Target, a NADAR domain-containing protein from Dictyostelium purpureum: MSTNLFLNQEWSLNEILPQIKTNSGELKFYSQGQDFYEFTNFYESPFNLDGKLWTTSEHYFQAQKFSPDQALIELVRNLPSPREAFNFTRIPDLQKDIRKDWQEVKYTIMCDALFAKFTQNNHLRKLLLSTDDMKLIENSPVDYYWGEGKDGTGENKLGEILMELRRNLKTSPSL

Starting design, a 79-residue minibinder: MIKEFEIESLLGIKIRGKTYYQVDLLLIDENGEERLDAINLPDEIVKELEKLPPEERKKFVKELIKKEGVEKFVKKYGQ

Predicted starting complex, target first:
Amino acid sequence: MSTNLFLNQEWSLNEILPQIKTNSGELKFYSQGQDFYEFTNFYESPFNLDGKLWTTSEHYFQAQKFSPDQALIELVRNLPSPREAFNFTRIPDLQKDIRKDWQEVKYTIMCDALFAKFTQNNHLRKLLLSTDDMKLIENSPVDYYWGEGKDGTGENKLGEILMELRRNLKTSPSL
Amino acid sequence: MIKEFEIESLLGIKIRGKTYYQVDLLLIDENGEERLDAINLPDEIVKELEKLPPEERKKFVKELIKKEGVEKFVKKYGQ
């Protein structure tokens, strides 16, 4: 009888009272099925940016490789999955179509994508804030720029952006 | 390490008159754990696919992967 009532009370997100940050731990995210998969670019998290709807931040990120070619951007935006978006931009014949300044702009482009993703999806905003002051790490065994790489020496730029976004959301009035 | 595979989709994409094919694979390892991968098929395979009716293309790709071995195929053409 009473167990269902207690379970309902336990589901209130507004009652996460012990979220005053005292944790110094690490939070790793990468694989589907792990906690915080929502932080990856593959999680389906629709948002509007550049006047268009994007299914995932991966679609947006990969499409910007072809800016300003609107035909290629639209092709990537409409691919059925983020995995296909990722793989599309690695077609050898298309390497010449990748913008020359990609390495200089990719960080800012990721910032723009993640800002839109997390500010336009309230459940993601709340999830990000619930991590308090934990270090956020993309546990990619292969990506040494966005993630930590196999040996943990990677730059973890994805985690850095998420932590900065978290800080800004904590200190800013509602946008 | 990859024990089994299934073809989830075979996507044809035409860009500036050239056709590309991506195959989405569900890969199943010896522990039964699943992962997805998308592979851009090489031009020689695309050429053979275009000779086939659309409904035969998935089967052709599946048989090709079986013949080569899925682990070797993924290493050769995967990302």

The site was a mostly helical stretch of the target, combining nonpolar residues (Leu75, Pro80, Phe88, Ile91, Leu94) with polar and charged ones (Arg83, Glu84, Asn87, Asp93, Asp97). The starting binder faced it with three strands. The first carried Leu11, Ile13 and Ile15, the second Lys18, Tyr20, Gln22 and Asp24, and the third Leu36, Ala38 and Asn40. All structures and binding effects described here were computed rather than measured. Each design was compared with its parent, the best design up to that point.

## Design 1

D24R was predicted to diminish binding. Binder Asp24 had rested against the like-charged target Glu84, so arginine might have offered a salt bridge. The mutant could not be placed reliably on the target, however, leaving the loss unexplained.

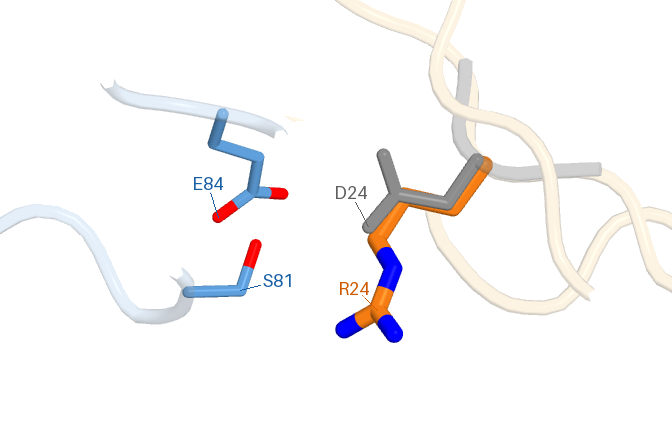
D24R beside target Ser81 and Glu84, with the old side chain gray, the new one orange and target residues blue. These views use one predicted model apiece and draw its polar contacts as dashes; the discussion ignores those that don't recur across predictions.

## Design 2

L11R/N40D gave much weaker predicted binding. Binder Leu11 had contacted target Pro80, while binder Asn40 had hydrogen-bonded to target Asn87 and touched Ile91. No dependable complex emerged. Either new charge may have been poorly accommodated beside nonpolar surface.

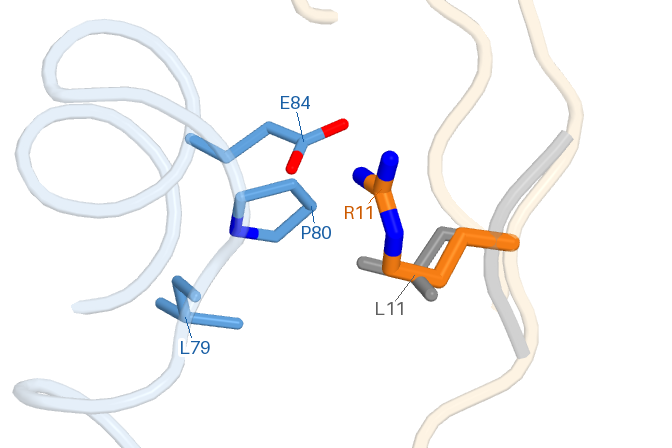
L11R, superimposed on the parent's pose, near target Leu79, Pro80 and Glu84.

## Design 3

Predicted affinity increased with A38G, and this design became the parent. Binder Ala38 had lain against target Arg83 and Asn87, with a backbone hydrogen bond to the latter, whereas glycine only grazed them. Binder Ile15 also lost target Leu75, and binder Asn40 lost a hydrogen bond to target Asn87. These losses did not explain the gain, although removing the methyl group may have let the sheet settle differently.

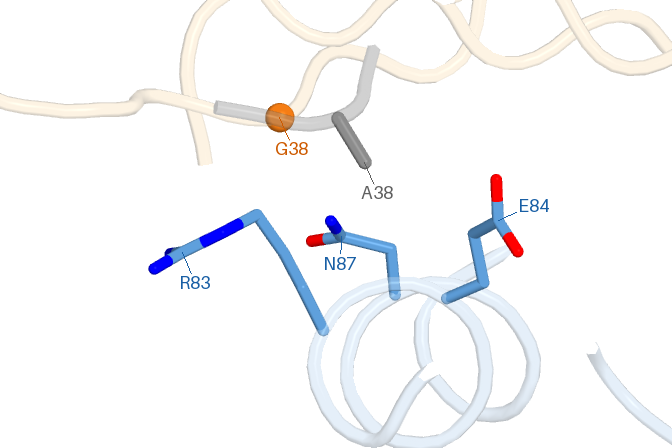
A38G with target Arg83, Glu84 and Asn87.

## Design 4

L11R alone produced a far poorer predicted binder. In the parent, Leu11 sat against target Pro80 and Glu84; the mutant had no well-defined binding position. Leucine's compact hydrocarbon probably suited the proline ring better than a long, charged side chain did, despite the nearby glutamate.

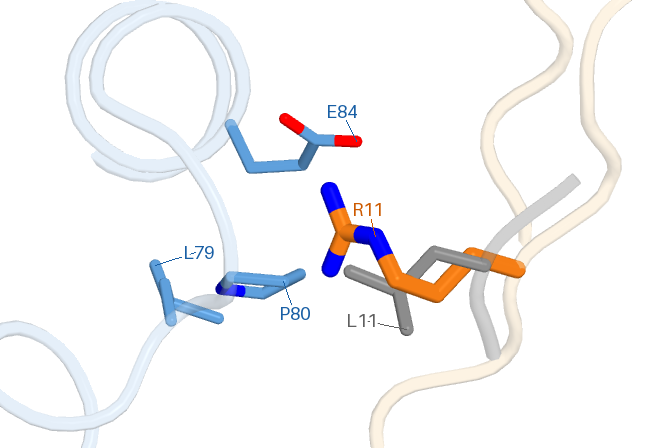
L11R with target Leu79, Pro80 and Glu84.

## Design 5

With L11R/Y20H, the modelled interaction got much weaker. Besides Leu11, the binder gave up Tyr20, which had leaned on target Ile91 and hydrogen-bonded to Asp93. The new contacts were uncertain, and since L11R was already damaging, the histidine's share could not be judged.

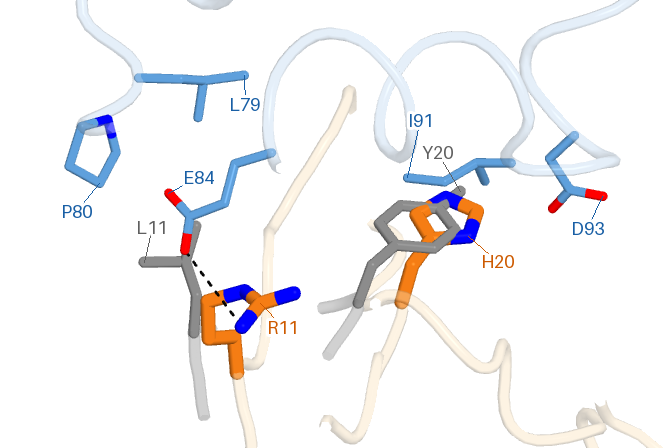
Y20H and L11R with target Leu79, Pro80, Glu84, Ile91 and Asp93.

## Design 6

Y20H by itself sharply decreased predicted affinity. Again, no reliable arrangement was found. Histidine is shorter than tyrosine and, in this parent, may have been unable both to cover target Ile91 and to reach Asp93.

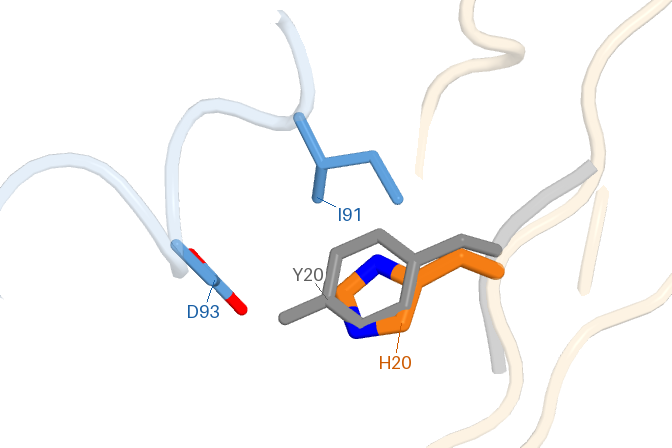
Y20H beside target Ile91 and Asp93.

## Design 7

I15V/L36V was predicted to boost binding, and both mutations were carried forward. Binder Val15 kept contact with target Phe88 but no longer reached Leu94, and binder Val36 stayed against target Arg83. Binder Ile13 newly touched target Leu79. The smaller side chains may have allowed a closer fit, though neither was tested separately.

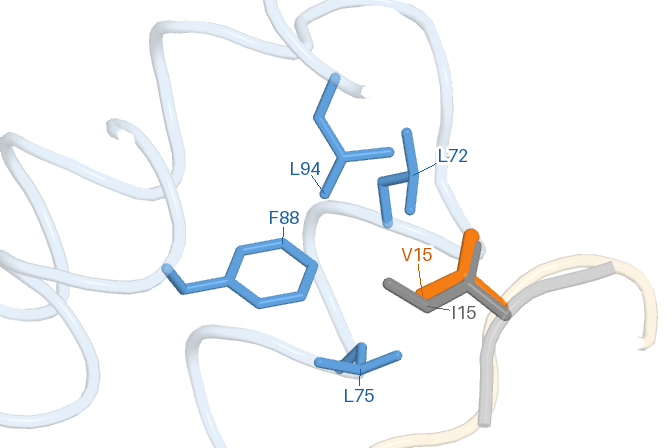
I15V with target Leu72, Leu75, Phe88 and Leu94.

## Design 8

Predicted binding was much weaker after N40D. Binder Asn40 had hydrogen-bonded to the backbone of target Asn87 and packed against Ile91, but aspartate merely brushed target Arg90, Ile91 and Pro92. Binder Gln22 switched its hydrogen bond from the backbone of target Glu84 to that of Asn87. A carboxylate cannot donate a hydrogen bond as an amide does, which plausibly mattered in this parent.

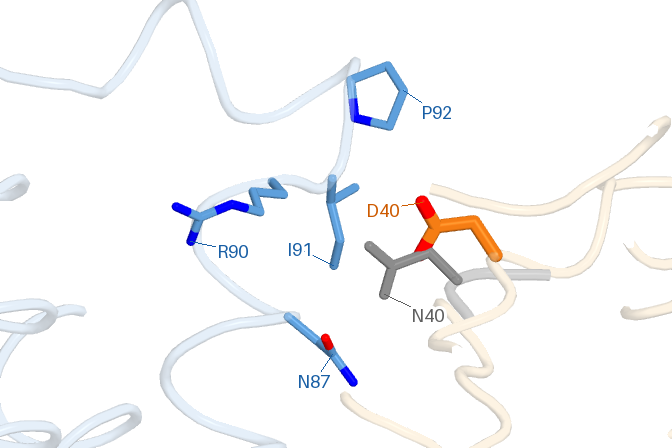
N40D with target Asn87, Arg90, Ile91 and Pro92.

## Design 9

Y20H/V36H/N40D yielded a better predicted binder, which became the parent. Binder His20 still touched target Ile91 and Asp93, without tyrosine's hydrogen bond. Binder His36 remained on target Arg83, and binder Asp40 kept target Ile91 but lost Asn87. Elsewhere, binder Asp24 gained a hydrogen bond to target Asn87 and contact with Arg83, while binder Gln22 moved from target Glu84 and Asn87 to Ile91.

Y20H and N40D had each been strongly unfavorable alone, so their effects evidently depended on context. The rearranged polar contacts may have compensated, but V36H was never isolated and could not be given sole credit.

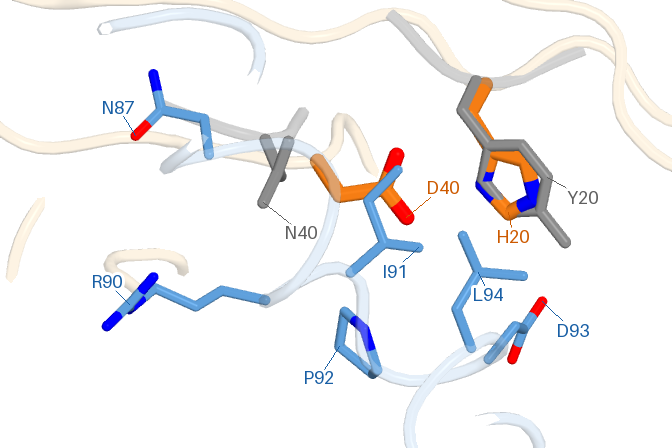
Y20H and N40D with target Asn87, Arg90, Ile91, Pro92, Asp93 and Leu94.

## Design 10

L11R/V15I/K62F decreased predicted affinity. Binder Arg11 retained contact with target Pro80 and formed a salt bridge with Glu84, and binder Ile15 regained target Leu94. Binder position 62 had no persistent target contact before or after. Against these gains, binder Ser9 lost its hydrogen bond to target Glu84, and binder Ile13 and His20 lost target Leu79 and Ile91, respectively. Binder Asp24 and Asp40 also came near acidic target residues. Together, these costs may have outweighed the salt bridge.

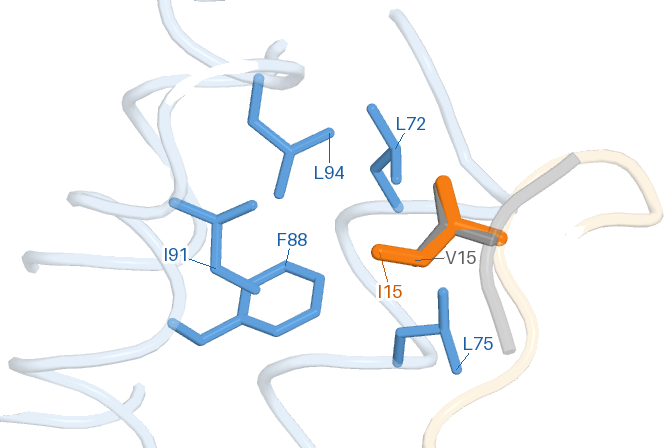
V15I with target Leu72, Leu75, Phe88, Ile91 and Leu94.

## Design 11

The modelled interaction got weaker with L11R/K66E. Binder Arg11 again paired with target Glu84, while binder Ile13 again lost target Leu79 and binder Asp24 approached the like-charged Glu84. Neither lysine nor glutamate at binder position 66 engaged the target consistently. The recurring pattern implicated arginine, without excluding an effect of K66E.

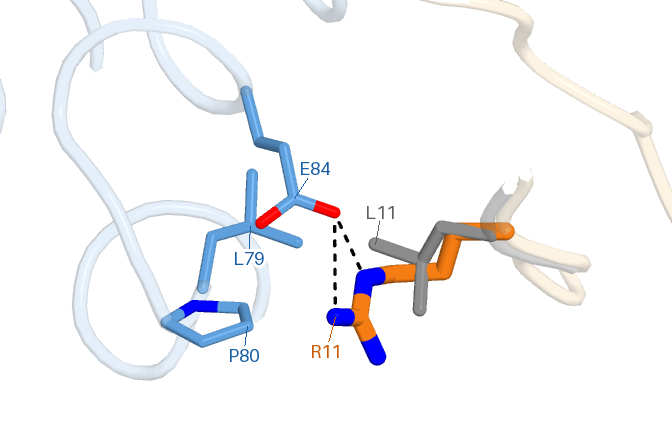
L11R near target Leu79, Pro80 and Glu84.

## Design 12

D37Q gave stronger predicted binding and was retained. Neither residue at this third-strand position made lasting contact with the target, so contacts did not account for the gain. Removing a negative charge might have helped the binder's sheet or its longer-range electrostatics.

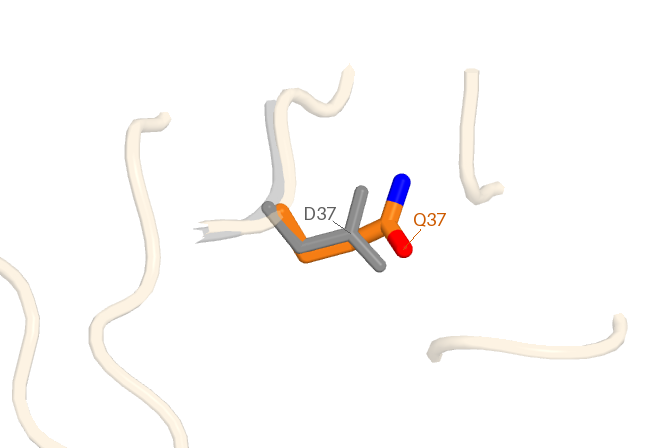
D37Q, with no target residue near enough to be drawn.

## Design 13

K14P/H20Q was predicted to diminish binding greatly. Binder Gln20 kept contact with target Ile91 and added a hydrogen bond to Asp93, while binder Pro14, like the lysine, only skimmed target Leu75. Nothing in these contacts suggested a loss. Proline lacks a backbone amide hydrogen and may have distorted the first strand, although the two mutations were not separated.

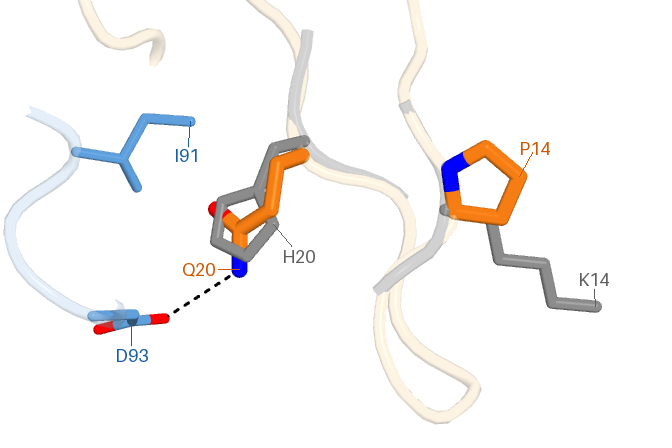
H20Q and K14P with target Ile91 and Asp93.

## Design 14

Q22A/D40M made a much poorer predicted binder. Binder Gln22 and Asp40 had both rested on target Ile91, and the mutant could not be positioned with confidence. Alanine may have been too short to preserve that packing, or methionine too bulky for the space.

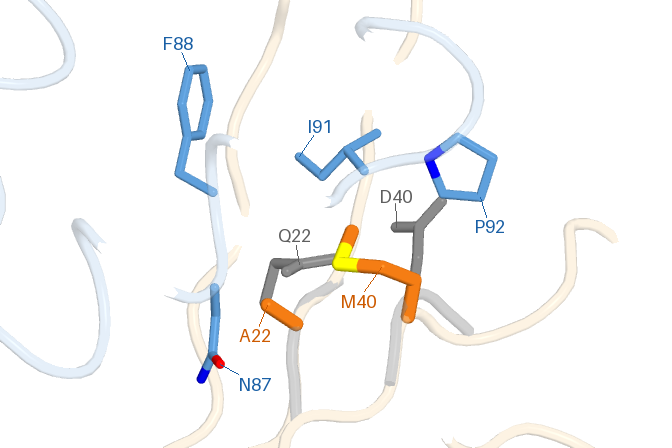
D40M and Q22A with target Asn87, Phe88, Ile91 and Pro92.

## Design 15

After R16E/H20Y, predicted affinity decreased steeply. Binder Arg16 had formed a salt bridge with target Asp97, albeit near Lys96, and binder His20 had touched target Ile91 and Asp93. No trustworthy complex was obtained. Glutamate may have been repelled by Asp97, and tyrosine, though favorable earlier, may no longer have fitted the rearranged interface.

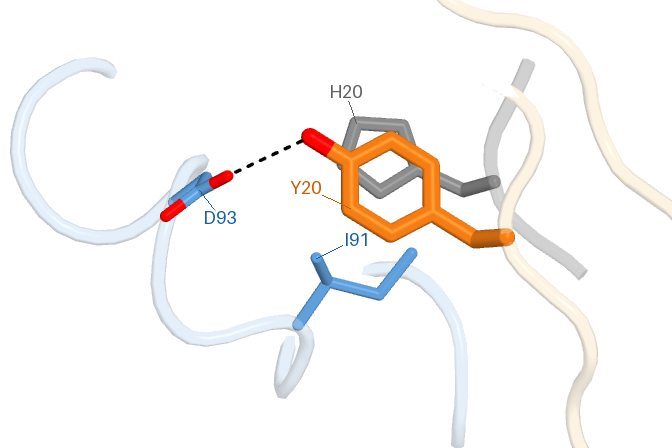
H20Y beside target Ile91 and Asp93.

## Final design and interface preferences

Design 12 was the best overall, with far stronger predicted binding than the start and a confidently modelled interface. It carried I15V/Y20H/L36H/D37Q/A38G/N40D.

Final sequence: MIKEFEIESLLGIKVRGKTHYQVDLLLIDENGEERHQGIDLPDEIVKELEKLPPEERKKFVKELIKKEGVEKFVKKYGQ

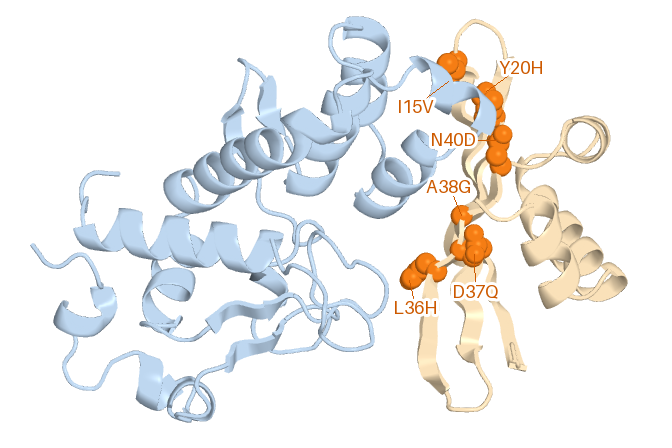
The final complex, with the target pale blue, the binder pale orange and side chains that differ from the start as orange spheres.

The predictions favored an aliphatic first strand, with binder Leu11 on target Pro80, Ile13 on target Leu75, Leu79 and Phe88, and Val15 on target Phe88. Binder Arg16 and Lys18 supplied positive charges for target Asp97 and Asp93, respectively. Polar binder residues His20, Gln22 and Asp40 gathered around target Ile91, while binder Asp24 and His36 met target Arg83. Hydrogen bonds joined binder Ser9 to target Glu84, and binder Asp24 and Gln79 to target Asn87. Several of these positions were never varied, so their roles rested on modelled contacts alone.

Within the binder, the predictions also favored glycine at position 38 and glutamine at 37, but His20 and Asp40 only when introduced together with His36. They argued against arginine at 11 or 24, despite the neighboring target glutamate. Less certainly, because these mutations came in pairs, they argued against proline in the first strand, charge reversal at 16, and nonpolar replacements at 22 and 40.